Client: Which surface of the target does this antibody Fv cover? The target is a DUF1858 domain-containing protein from Lactobacillaceae.

Target sequence: MSQKVIDFEVPIHQLAQEYPDFVDIMYSIGFTKIKVPGMLNTVGKIINLKKGSKAMGIPQDKIAQAFEERGYELKNYDQ

Starting design: VH: QVQLVQSGAEVKKPGASVKVSCKASGYTFSTPPINWVRQAPGQGLEWMGWIRLNTGKTNYAQKVQGRVTMTADTSTSTAYMDLRSLRSDDTAVYYCARHLNIHVGGKLIKKVVWGQGTTVTVSS VL: DIVMTQTPLSLSVTPGQPASISCKSSQSLTDLKGYIYLYWYLQKPGQPPQLLIYEASKRASGVPDRFSGSGSGTDFTLKISRVEAEDVGIYYCMQTKDLSFTFGQGTKVEIK

Consultant: It covers a largely acidic patch centered on the target helix running through D61, Q65, E68, E69 and R70. The heavy chain extends toward target E73 and Y77, and the light chain toward another helix bearing D24, Y27 and S28. Numbering is sequential along each chain, and residues labelled heavy or light are the binder's. All structures and binding changes here are computed, not measured in a lab.

Client: Heavy K107, in CDR-H3, has no lasting contact with the target. How's binding affected by K107T?

Consultant: It isn't, really, in the prediction. Threonine finds no steady partner either, which probably explains the indifference, although light L99 picks up target Q65. The starting design remains the reference, meaning the best so far.

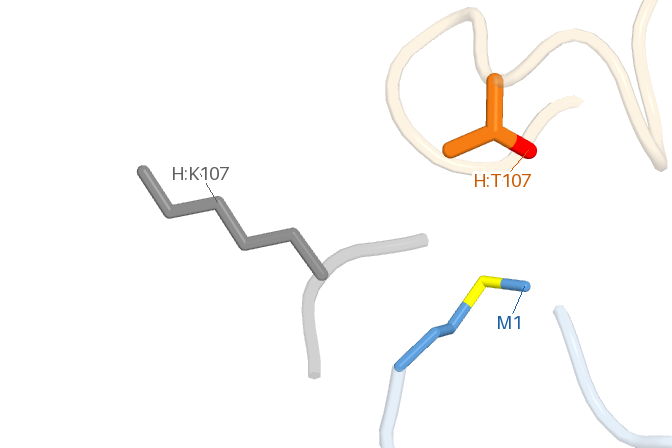
Heavy K107T near target M1, with the old binder overlaid on the new pose, the old side chain gray, the new one orange and the target blue. The close-ups each come from a single predicted structure, whose polar contacts are dashed; the discussion ignores those that don't recur across predictions.

Client: Heavy F29, in CDR-H1, rests against target Q3. What's F29Y likely to do to binding?

Consultant: Likely nothing. Tyrosine keeps Q3 and reaches target E73, while light F101 loses target Q65. Either aromatic ring seems to serve.

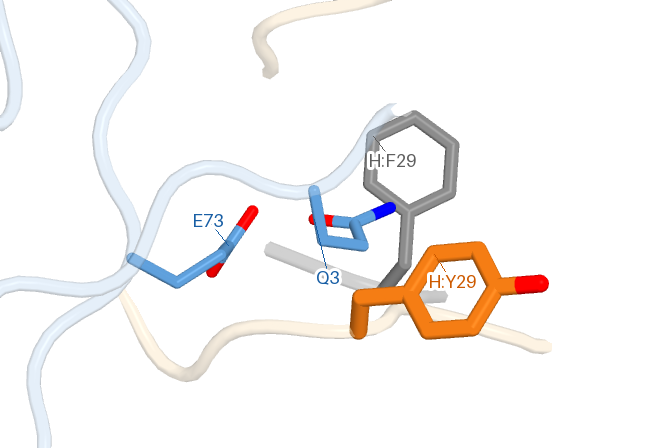
Heavy F29Y with target Q3 and E73.

Client: Heavy S30 hydrogen-bonds to E73, on a target strand. Is S30T an improvement or a regression over the reference?

Consultant: Neither; predicted binding is on par. Threonine touches E73 without those hydrogen bonds, and heavy R52 gains one to target Y77. The lost bonds may be dispensable, or offset by the new one.

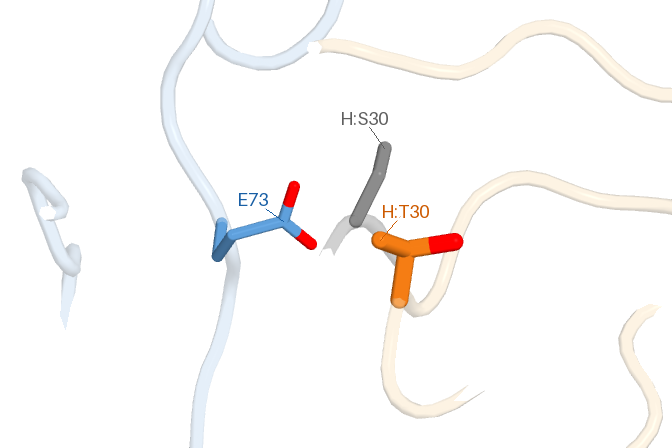
Heavy S30T with target E73.

Client: Light Y35, in CDR-L1, lies against target E69 and R70 and hydrogen-bonds to E69's side chain and backbone. How's binding affected by Y35S?

Consultant: Negatively, with a large predicted drop. Serine hydrogen-bonds to R70, but target E69 loses its packing with light Y39 and its bond to light T96, and now sits near the like-charged light E55. The ring's bulk probably helps organize the site around E69.

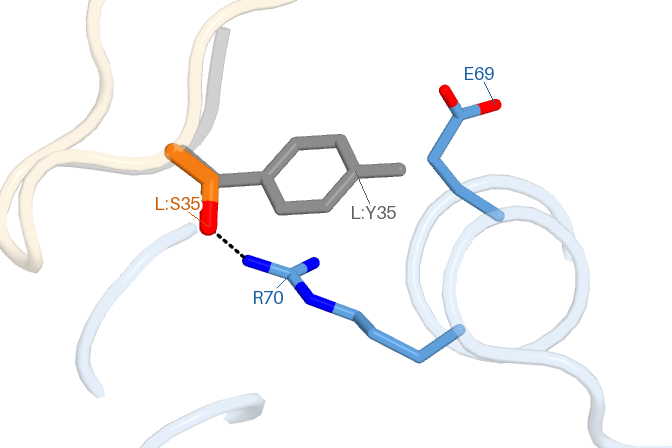
Light Y35S with target E69 and R70.

Client: Light L99, in CDR-L3, leans on target D61. What's L99G likely to do to binding?

Consultant: Likely diminish it, by the prediction. Glycine only grazes target Q65, and light F101 loses its contact there. Removing the side chain plausibly leaves a gap against the helix and loosens the loop.

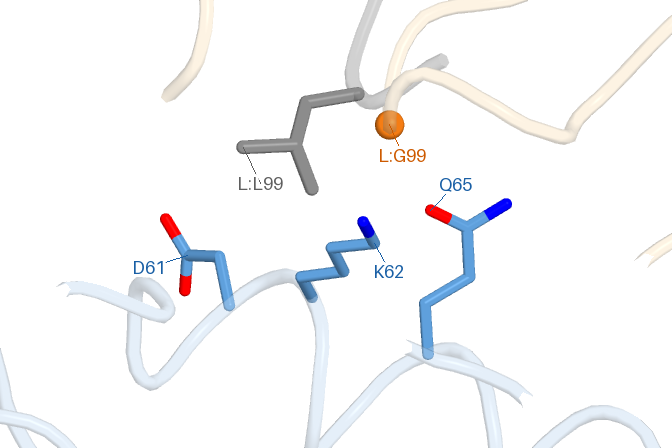
Light L99G with target D61, K62 and Q65.

Client: Heavy K57, in CDR-H2, forms a salt bridge with target D61 and touches Y77. Is K57S an improvement or a regression?

Consultant: An improvement in predicted binding, so K57S enters the reference. Serine hydrogen-bonds to D61, while heavy T55 settles against target Y77 and light L99 against target Q65. A short polar residue may satisfy the aspartate while letting its neighbors fit more closely.

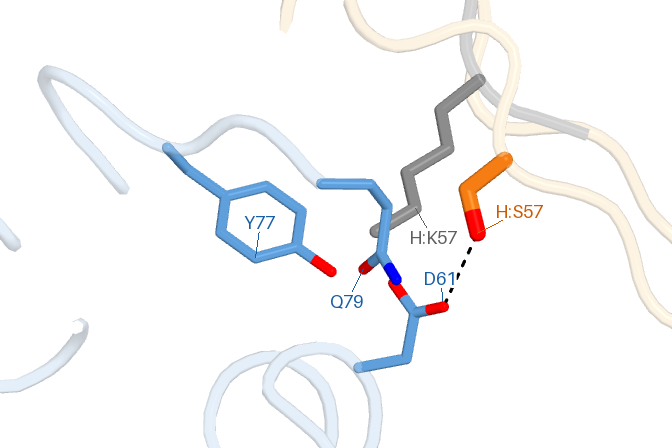
Heavy K57S with target D61, Y77 and Q79.

Client: Heavy P32, in CDR-H1, sits against target E68. How's binding affected by P32R?

Consultant: Very negatively, the prediction says. Arginine makes a salt bridge with E68, but the antibody adopts a different pose. Proline's compactness or rigidity may support the original fit in a way that a charge pair cannot replace.

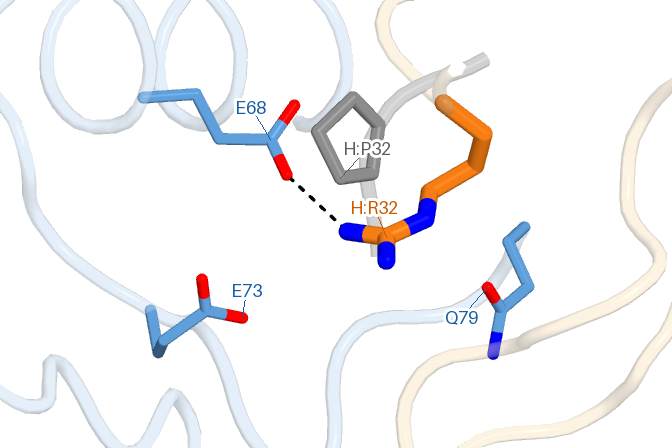
Heavy P32R with target E68, E73 and Q79.

Client: In the reference, heavy T31 only brushes target E68. What's T31S likely to do to binding?

Consultant: Likely nothing. Serine is modelled with the same faint contact, suggesting that threonine's methyl group contributes little.

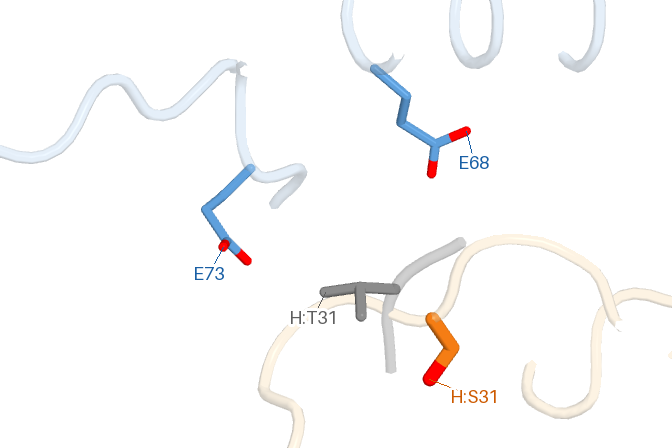
Heavy T31S with target E68 and E73.

Client: Heavy T55, in CDR-H2, nestles against Y77 and D78 in the target's terminal loop. Is T55E an improvement or a regression?

Consultant: A large predicted regression. The complex can't be placed reliably, so the new contacts are unknown. A longer, negatively charged side chain beside D78 could bring both crowding and repulsion.

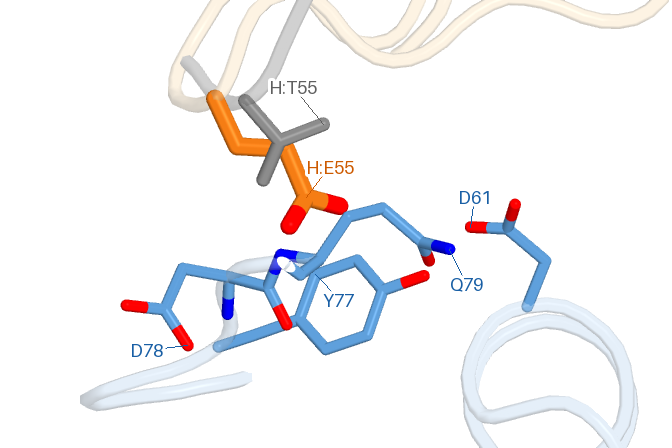
Heavy T55E overlaid on the earlier pose, with target D61, Y77, D78 and Q79.

Client: Light L99 now contacts target D61, K62 and Q65. How's binding affected by L99K?

Consultant: Negatively, and the computed loss is large. Lysine merely skims Q65 and makes no bridge to D61; target K62 may repel it. Together with the glycine trial, this suggests that the spot needs leucine's nonpolar bulk.

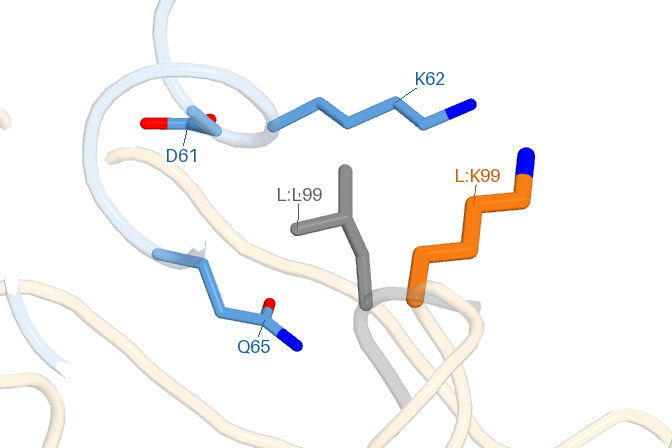
Light L99K with target D61, K62 and Q65.

Client: Light Y39, in CDR-L1, touches target E69 and hydrogen-bonds to it. What's Y39H likely to do to binding?

Consultant: Likely diminish it sharply, and no trustworthy arrangement is predicted. Histidine may be too short to reach the carboxylate as tyrosine's hydroxyl does, but there are no reliable contacts to confirm that.

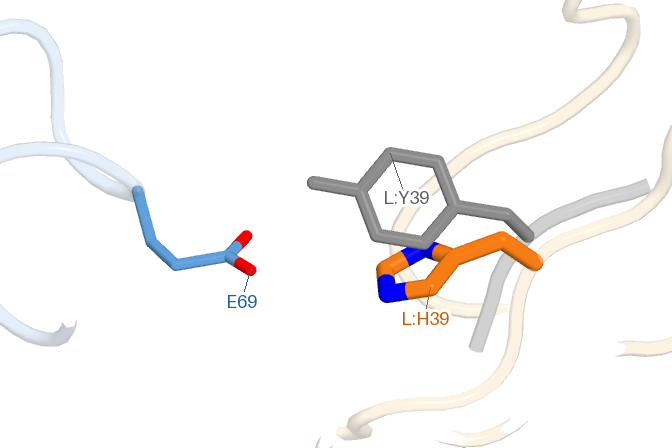
Light Y39H overlaid on the earlier pose, with target E69.

Client: Light D31, in the same loop, touches target S28 and forms a salt bridge with R70. Is D31Q an improvement or a regression?

Consultant: A regression in predicted binding. Glutamine keeps S28 but loses the bridge. Elsewhere, heavy P32 loses target E68, while heavy S30 and light L99 gain hydrogen bonds. Those apparently don't make up for the negative charge opposite R70.

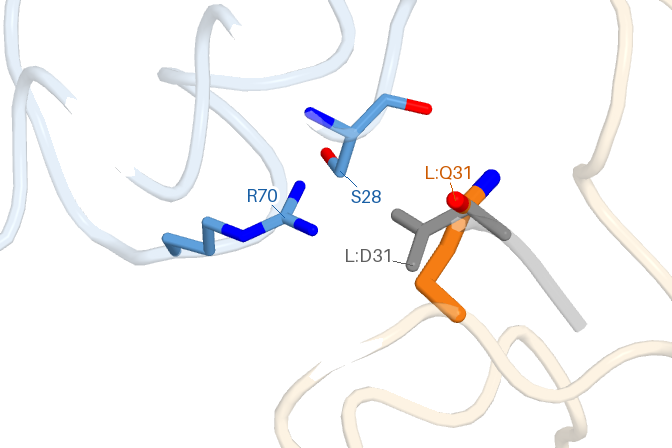
Light D31Q with target S28 and R70.

Client: Light Y35 still lies against target E69 and R70, hydrogen-bonding to E69. How's binding affected by Y35F?

Consultant: Positively, in the prediction, so Y35F joins heavy K57S in the reference. Phenylalanine keeps the packing on both residues without the hydrogen bonds. Heavy K110 also trades its salt bridge with E69 for a bond to the backbone of target E68. Given the serine trial, the ring seems to be what matters; the hydroxyl may be surplus where E69 has other polar partners.

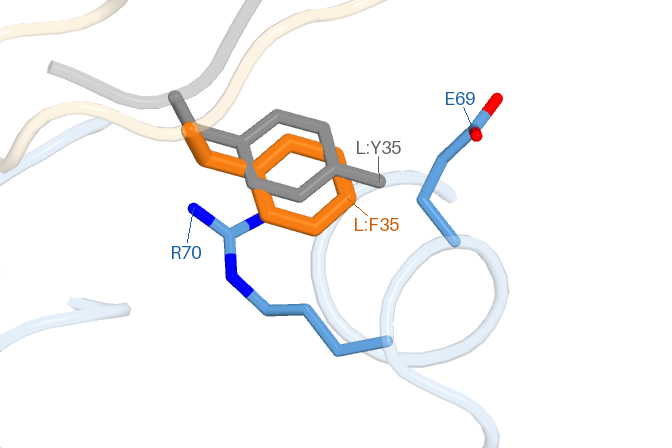
Light Y35F with target E69 and R70.

Client: Light K97, in CDR-L3, hydrogen-bonds through its backbone to target K62. What's K97R likely to do to binding?

Consultant: Likely nothing. The modelled bond survives, presumably because it doesn't involve the side chain.

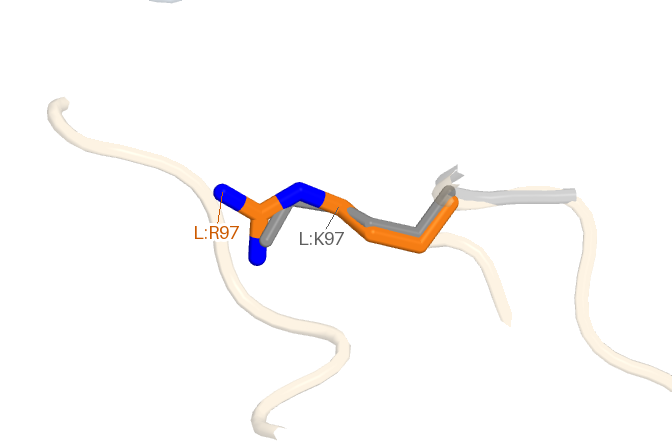
Light K97R, with no target residue near enough to draw.

Client: Light K33, in CDR-L1, touches target D24, Y27 and S28, forming a salt bridge with D24 while lying near target K35. Is K33A an improvement or a regression?

Consultant: A predicted improvement, and the reference takes on this mutation too. Alanine keeps only a contact with D24. Relief from repulsion by K35, and from pinning down a flexible lysine, may outweigh the lost bridge.

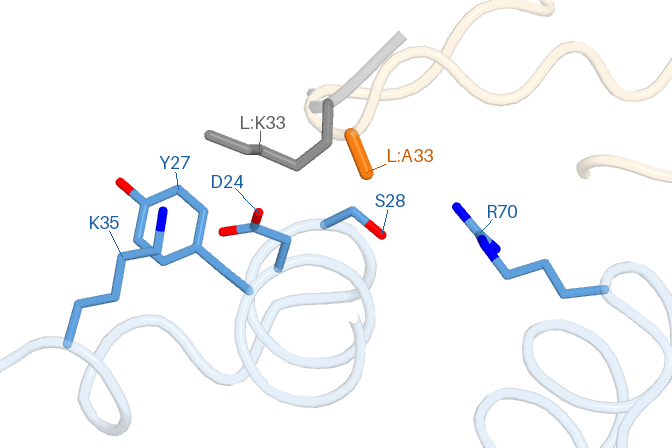
Light K33A with target D24, Y27, S28, K35 and R70.

Client: In this reference, heavy T31 hydrogen-bonds to target E68. How's binding affected by T31Y?

Consultant: It isn't, really, as computed, so threonine stays. Tyrosine spreads across target E68, L74 and Y77 and bonds to L74's backbone, but heavy P32 loses E68 and heavy T55 loses Y77. The gains and losses may cancel.

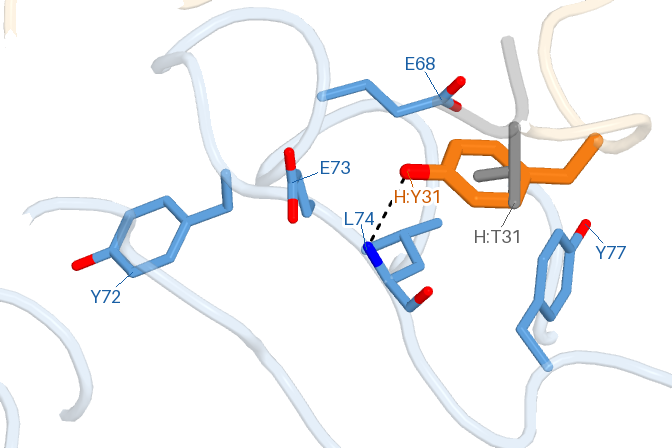
Heavy T31Y with target E68, Y72, E73, L74 and Y77.

Client: Which design comes out best overall?

Consultant: The one carrying heavy K57S, light Y35F and light K33A. It is predicted to bind far better than the starting design, and its interface is modelled with confidence.

Final design: VH: QVQLVQSGAEVKKPGASVKVSCKASGYTFSTPPINWVRQAPGQGLEWMGWIRLNTGSTNYAQKVQGRVTMTADTSTSTAYMDLRSLRSDDTAVYYCARHLNIHVGGKLIKKVVWGQGTTVTVSS VL: DIVMTQTPLSLSVTPGQPASISCKSSQSLTDLAGFIYLYWYLQKPGQPPQLLIYEASKRASGVPDRFSGSGSGTDFTLKISRVEAEDVGIYYCMQTKDLSFTFGQGTKVEIK

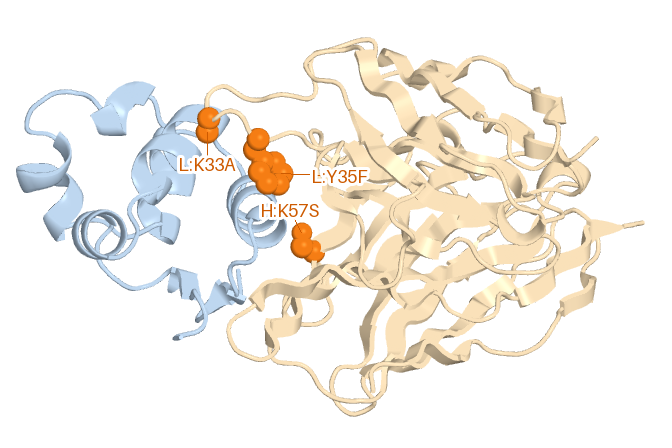
The whole final complex, with the target pale blue, the binder pale orange and the side chains changed from the start as orange spheres.

Client: What does this target want from a binder?

Consultant: The predictions favor a close fit along its acidic helix. Around target E69 and R70, that means an aromatic ring at light 35, preferably phenylalanine, a hydrogen-bonding tyrosine at light 39, and aspartate at light 31 to pair with R70. Further along, they favor leucine at light 99 against target D61, K62 and Q65, and proline at heavy 32 against E68. Heavy R52 bridges target D61 and E68 in the final model, though no trial tests it.

Toward the edges, they favor small side chains: serine at heavy 57, threonine at heavy 55 and alanine at light 33. Heavy 29, 30, 31 and 107 and light 97 tolerate the mutations tried, without gain.

They argue against stripping bulk from light 35, 39 or 99, and against placing like charges near target D78, K62 or K35. Nor does an acidic surface simply call for positive charge: arginine at heavy 32 adds a salt bridge and fares far worse, whereas each retained mutation comes with the loss of one.